The starting design is an 81-residue helical minibinder that lays its first two helices, and the loop between them, across the strands and loops of its target, a histone acetyltransferase Rv0428c-like SH3 domain-containing protein from Actinomycetes. Every verdict on binding here, like every structure, comes from computation rather than measurement.

Target sequence: MDQKTYSCDSPNPPKLPWLEWKVGERVVLRYREPDGFYDALGEVLQVERDFVDIMTRKGKVRVPAQKMVTGKRVPPRRW

Starting binder sequence: PSRRSLRILRVAAEDFVMYYEGMGPGGPPAYESLAEQVFDDYREPLVEDVMEEYGMSREEAEAAMPDLFDRFRRIVEALLQ

Co-folded model of the target and the binder:
Amino acid sequence: MDQKTYSCDSPNPPKLPWLEWKVGERVVLRYREPDGFYDALGEVLQVERDFVDIMTRKGKVRVPAQKMVTGKRVPPRRW
Amino acid sequence: PSRRSLRILRVAAEDFVMYYEGMGPGGPPAYESLAEQVFDDYREPLVEDVMEEYGMSREEAEAAMPDLFDRFRRIVEALLQ
């Protein structure tokens, strides 16, 4: 447990917050494409270190880790 | 739109604002893609409300959804102000 062994005292936050997400949680995940940022909203289907699968209303979206920008858990659907 | 549909649209708009806030500036594709996805989560109860309130077929109610989407976007804009 050594959080400050690198040369920088300012810790970088983990780039992979989705690794704490569980299958079944509802999330919004922003990812980059050549024409700009897009958001995927839906249920987490699978979490891997190199991608996340999200079930959106339009179908499954696989977001590779290198495209991920940010994301967060959101409340369950009301309807 | 009926009072029930307006309540649903308001709830959807509040969800959009909550999801979009804290994500940082995303630009138009992020805004549009999220707006469509949030609206789609509420599409079915809106379609059902239109069918019940106006006696429409599902096809007719689905044809009304673009107008409700425009109303949803206006509510979102008002909340972001």

In the binder's first helix, D15 forms a salt bridge with target R78, while M18 and Y19 rest against target P75, L41 and V74. The binder's loop sets M23 among target V28, R30, T70 and K72. Its second helix follows the target strand from F37 to L41, then presents D40 and D41 to the target's basic R26, R57 and K58. This design is our first baseline, and all mutations are in the binder.

What happens with D to G at position 15 and D to H at position 40?

Result: Predicted affinity is far lower. The aspartates form salt bridges with target R78 and K58, and neither replacement is acidic. Glycine may also loosen the first helix, but the variant cannot be placed reliably, so its new contacts are unknown.

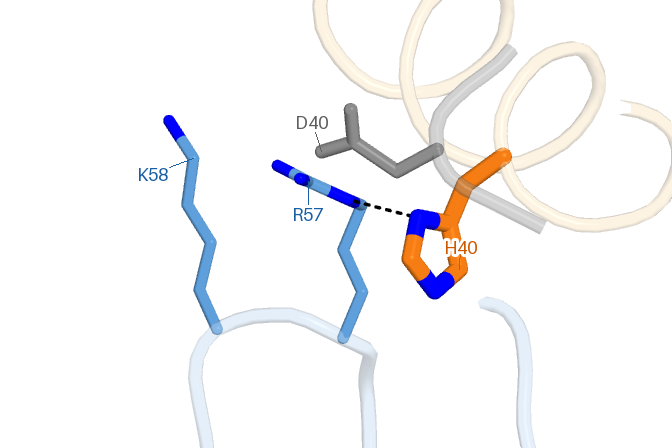
D to H at position 40 beside target R57 and K58, with the old side chain gray, the new one orange and target residues blue. Each close-up shows one of several predicted models, with close polar atoms joined by dashes; only those that persist from model to model count as bonds in the text.

How about E to K at position 21 with P to N at position 29?

Result: This is a predicted gain, and the variant becomes the baseline. Where P29 only leans on target Y38, N29 also hydrogen-bonds to it and to the backbone of target D35. In the loop, position 21 loses its backbone bond to target K72, while P25 gains one to target R30. The asparagine's bonds plausibly help, though neither mutation is tested alone.

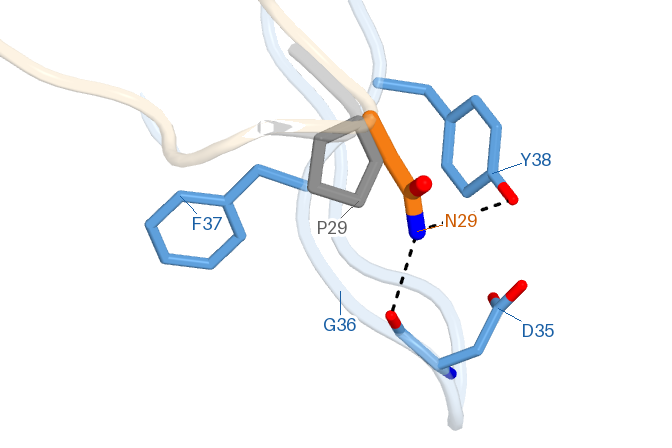
P to N at position 29, with target D35, G36, F37 and Y38.

What follows from E to Q at position 36 and Y to E at position 42, both in the second helix?

Result: Computed binding holds about level, and the baseline stays. Q36 gives up a salt bridge with target K58, while position 42 trades its contacts with target R78 for a hydrogen bond to target W79.

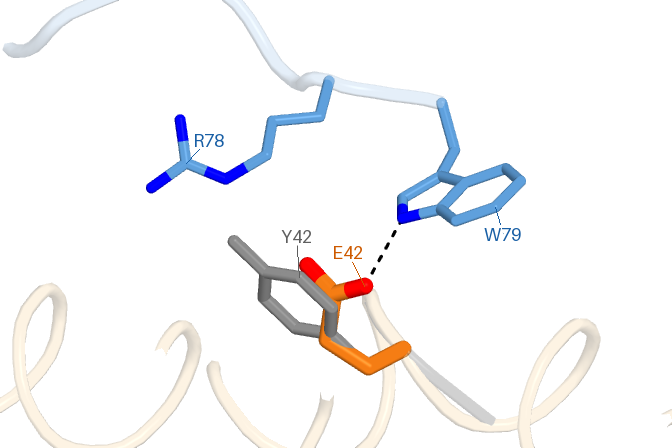
Y to E at position 42, with target R78 and W79.

Where do A to I at position 30 and P to M at position 45 take us?

Result: The variant ranks far lower. A30 makes a backbone-to-backbone hydrogen bond with target F37. I30 touches more of the target but lacks that bond, and binder N29 loses target D35 and Y38, suggesting that bulk displaces the helix. M45, like the proline, lies against target W79.

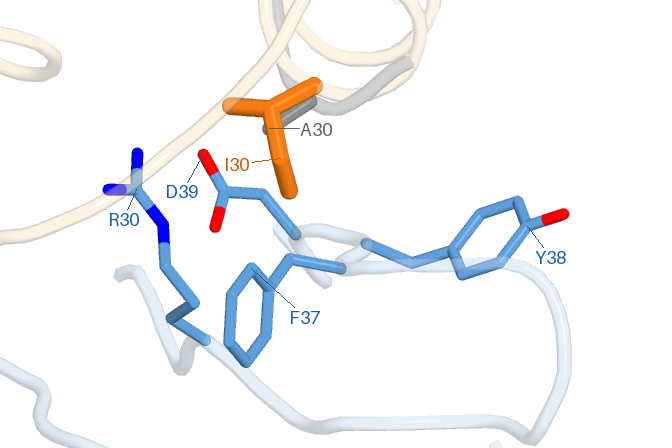
A to I at position 30 near target R30, F37, Y38 and D39, with the old binder laid onto the new pose.

What do you expect from Y to D at position 20 and G to F at position 26?

Result: Computed binding goes down. Both original residues only graze target R30, whereas D20 forms a salt bridge with it and F26 rests on it. However, binder M23 loses its backbone bond to that arginine and binder L34 leaves target L41, which may outweigh the additions.

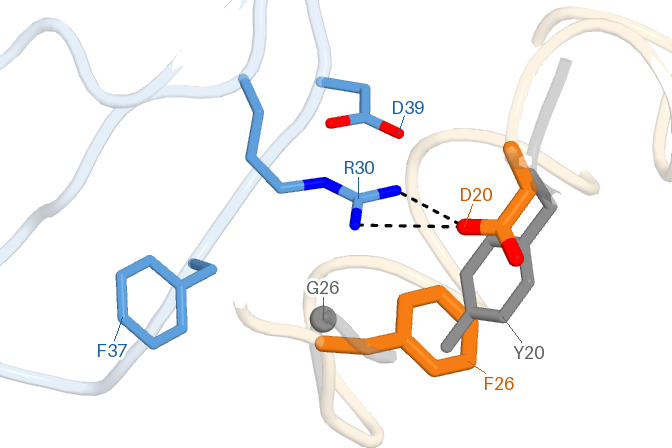
G to F at position 26 and Y to D at position 20, with target R30, F37 and D39.

And N to D at position 29 with Q to R at position 37?

Result: The predicted loss is large. D29 lacks the asparagine's hydrogen bonds to target D35 and Y38. R37 drops the glutamine's bonds to the backbone of target D39 and L41, and brings positive charge near target K58. Amides can both donate and accept hydrogen bonds, which probably suits this strand.

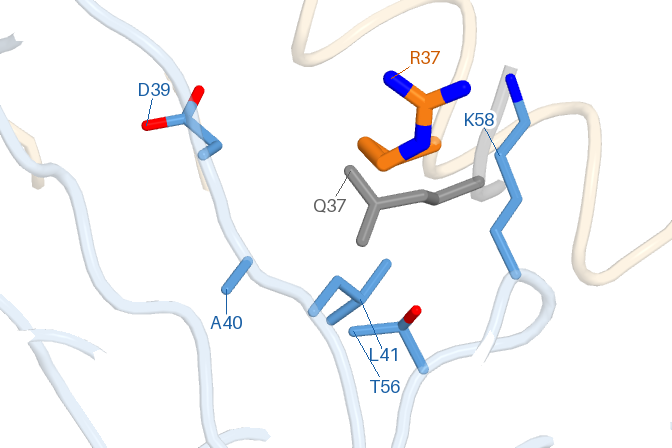
Q to R at position 37, with target D39, A40, L41, T56 and K58.

How does the loop respond to G to W at position 22 and G to E at position 24?

Result: The modelled interface deteriorates sharply. W22 settles against target G71 and K72, and E24 keeps the backbone bond to target R30, but binder M18 and P25 lose their backbone bonds to the target. The loop may need conformations that glycine adopts more easily.

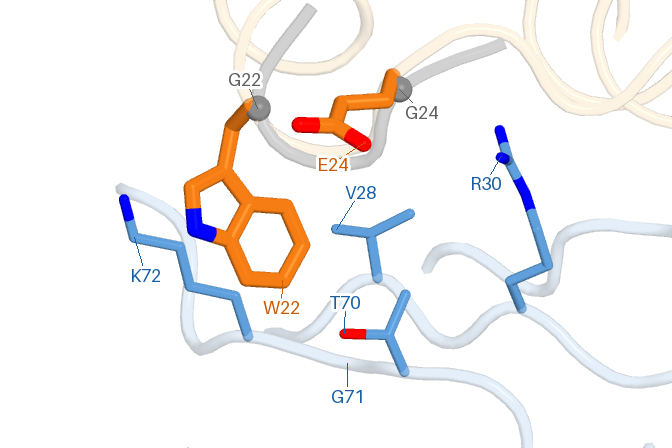
G to W at position 22 and G to E at position 24, with target R30, G71 and K72.

What if N to D at position 29 accompanies A to P at position 30?

Result: Predicted affinity is much lower. Position 29 again loses its hydrogen bonds, and the backbone bond between position 30 and target F37 disappears, consistent with proline having no backbone NH to donate.

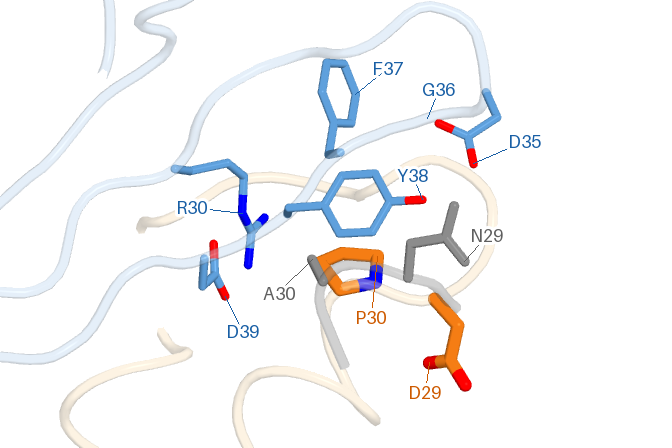
A to P at position 30 and N to D at position 29, with target R30, D35, F37 and Y38.

How do A to E at position 30 and E to R at position 36 fare?

Result: Computed binding goes down steeply. E30 reaches target R30 but forfeits the backbone bond to target F37, and binder N29 lets go of target Y38. Reversing the charge at position 36 also removes the salt bridge with target K58.

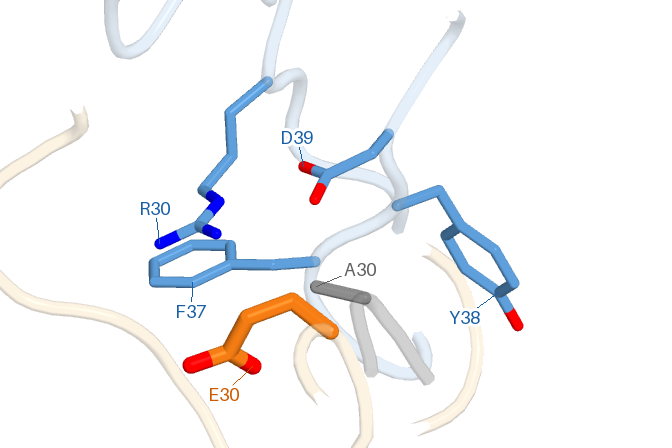
A to E at position 30, with target R30, F37, Y38 and D39.

What comes of M to K at position 23 and D to E at position 40?

Result: The variant ranks about the same and is not kept. Lysine's long chain still covers target V28 and R30, and a new salt bridge with target D39 may offset repulsion from that arginine. E40 preserves the contact with target R57.

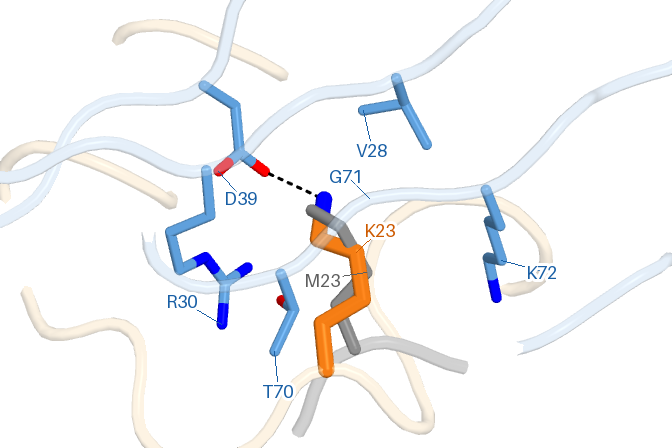
M to K at position 23, with target V28, R30, D39, T70 and K72.

And M to V at position 18 with M to D at position 23?

Result: This is a predicted loss. V18 keeps its backbone bond to target K72 but no longer reaches target P75. D23 loses the methionine's hold on target V28, R30 and T70, presumably because a short, charged side chain covers that surface poorly.

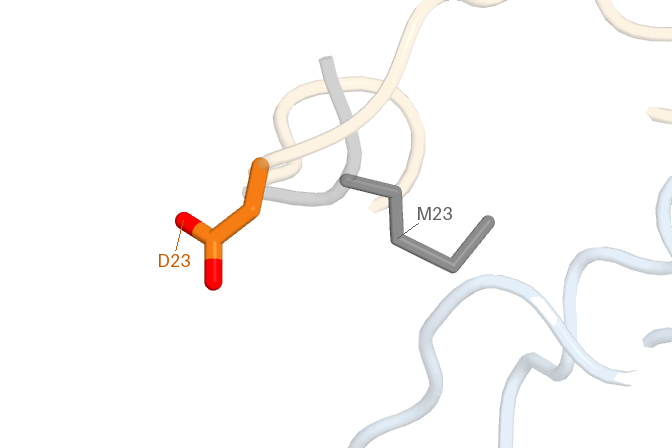
M to D at position 23, with the old binder laid onto the new pose.

What about R to K at both positions 3 and 10?

Result: Predicted affinity is essentially unchanged, so the baseline stands. These first-helix positions keep their charge and make no lasting contact with the target before or after.

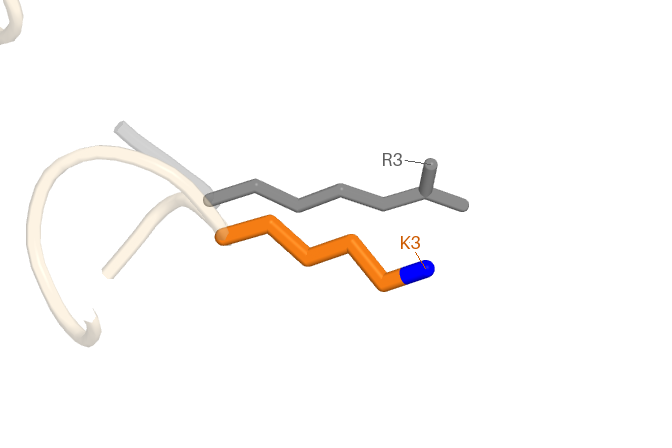
R to K at position 3 of the binder.

How does the design take M to R at position 18 and V to A at position 76?

Result: There is no clear predicted gain or loss, and neither mutation is kept. R18 retains the backbone bond to target K72, though it leaves target P75 and approaches the like charge of target R78. Position 76, in the third helix, stays out of the interface.

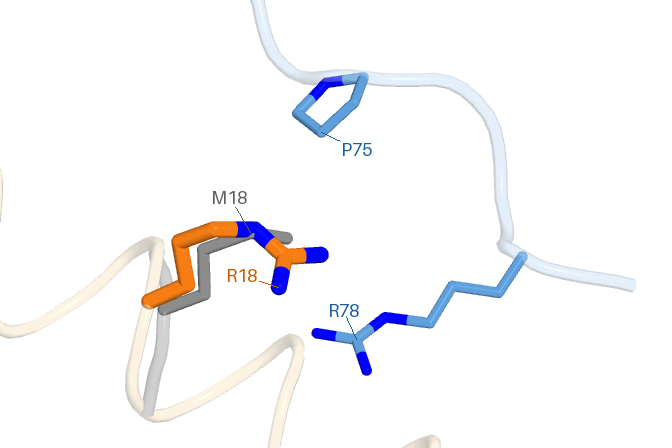
M to R at position 18, with target P75 and R78.

What would M to Y at position 18 and M to I at position 23 do?

Result: The variant ranks lower. Both replacements keep the methionines' contacts and add more around target K72, so the contacts do not explain this outcome.

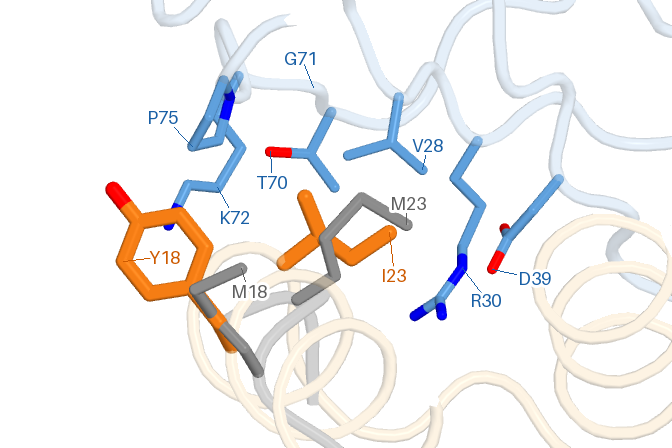
M to I at position 23 and M to Y at position 18, with target V28, R30, T70, K72 and P75.

Where does A to D at position 30 lead when paired with D to F at position 41?

Result: It leads to a large predicted loss. D30 gains a salt bridge with target R30 but loses the backbone bond to target F37. F41 spreads over target R26, L41, R57 and R77, yet cannot make the aspartate's salt bridges to R26 and R57. Either exchange could be costly.

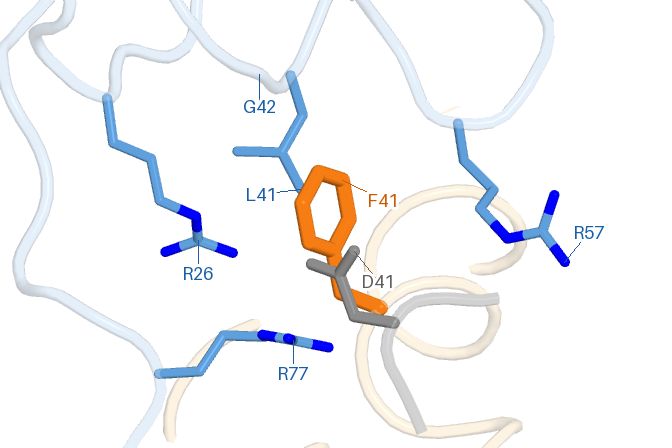
D to F at position 41, with target R26, L41, R57 and R77.

How about N to D at position 29 with P to V at position 45?

Result: Computed binding goes far down. V45 still meets target W79 and D29 still touches target Y38, but the asparagine's hydrogen bonds are gone. Every D29 variant shares that loss, which suggests the amide matters.

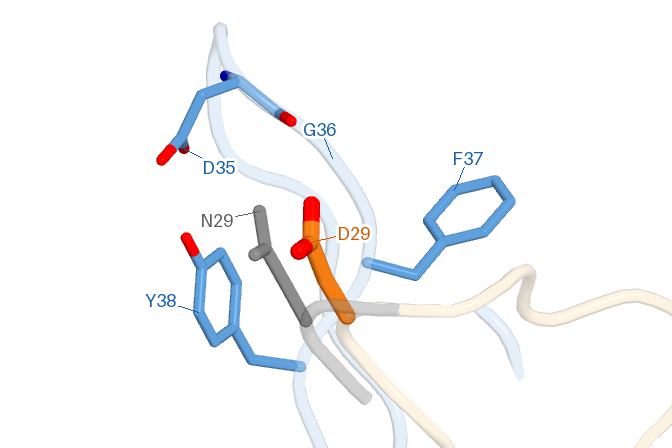
N to D at position 29, with target D35, G36, F37 and Y38.

What happens with Y to F at position 31 and E to R at position 77?

Result: Predicted affinity is higher, and both mutations join the baseline. Neither position engages the target consistently, before or after. Binder Y19 and K21 gain backbone bonds to target K72, but those also appear in lower-ranking variants, so the cause remains unclear.

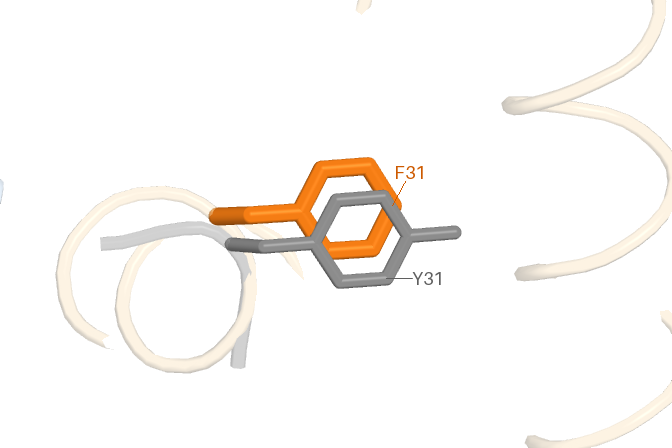
Y to F at position 31 of the binder.

What do you expect from A to D at position 30 and S to M at position 33?

Result: The modelled interface deteriorates greatly. D30 again swaps the backbone bond with target F37 for a salt bridge with target R30. M33 leans on target Y38 but lacks the serine's hydrogen bond to the backbone of target D39.

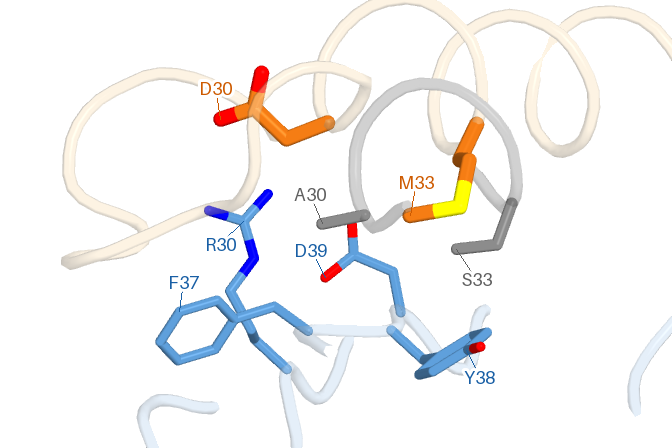
A to D at position 30 and S to M at position 33, with target R30, F37, Y38 and D39.

And Y to W at position 20 with E to D at position 36?

Result: Computed binding goes up, making this the baseline. W20, like the tyrosine, only brushes target R30 and D39. The shorter D36 keeps the salt bridge with target K58 and now also rests against it, while binder M23 gains contact with target K72. A snugger fit is plausible, but the mutations' effects cannot be separated.

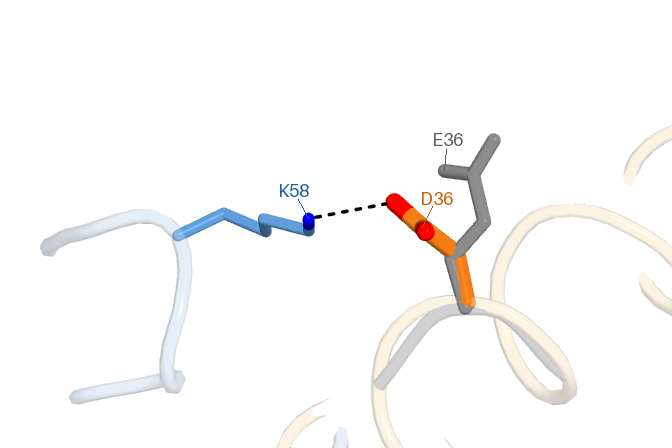
E to D at position 36, with target K58.

This variant is the best overall, with far higher predicted affinity than the start. It carries W20, K21, N29, F31, D36 and R77.

Final binder sequence: PSRRSLRILRVAAEDFVMYWKGMGPGGPNAFESLADQVFDDYREPLVEDVMEEYGMSREEAEAAMPDLFDRFRRIVRALLQ

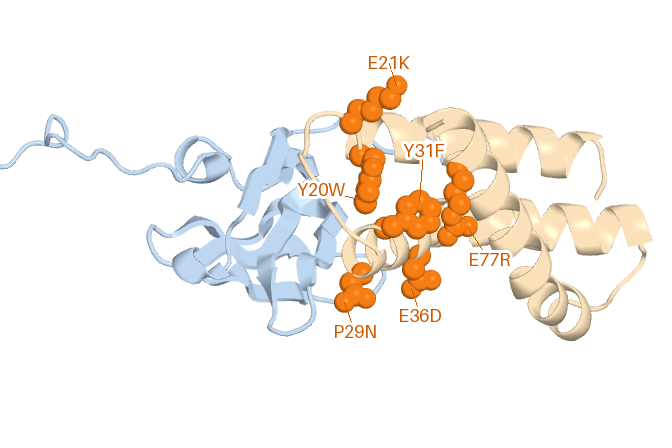
The whole final complex, with the target pale blue, the binder pale orange and side chains that differ from the start as orange spheres.

What, then, does this target want? Because the mutations come in pairs, the lessons are inferences. Above all, the predictions favor a binder helix hydrogen-bonded along target D35 to L41, with amides at binder positions 29 and 37, a small alanine at 30 and serine at 33. They also favor acids at binder positions 15, 36, 40 and 41 facing the target's arginines and lysine, although neutral Q36 is tolerated. Binder position 23 suits a long, unbranched side chain over target V28 and R30, flanked by glycines, while binder M18, Y19, Y42 and P45 supply nonpolar contact, with some latitude at 18 and 42.

The predictions disfavor replacing binder A30, putting aspartate at 23 or 29, enlarging the loop glycines, and trading hydrogen bonds to the target's backbone for bulk or a new salt bridge.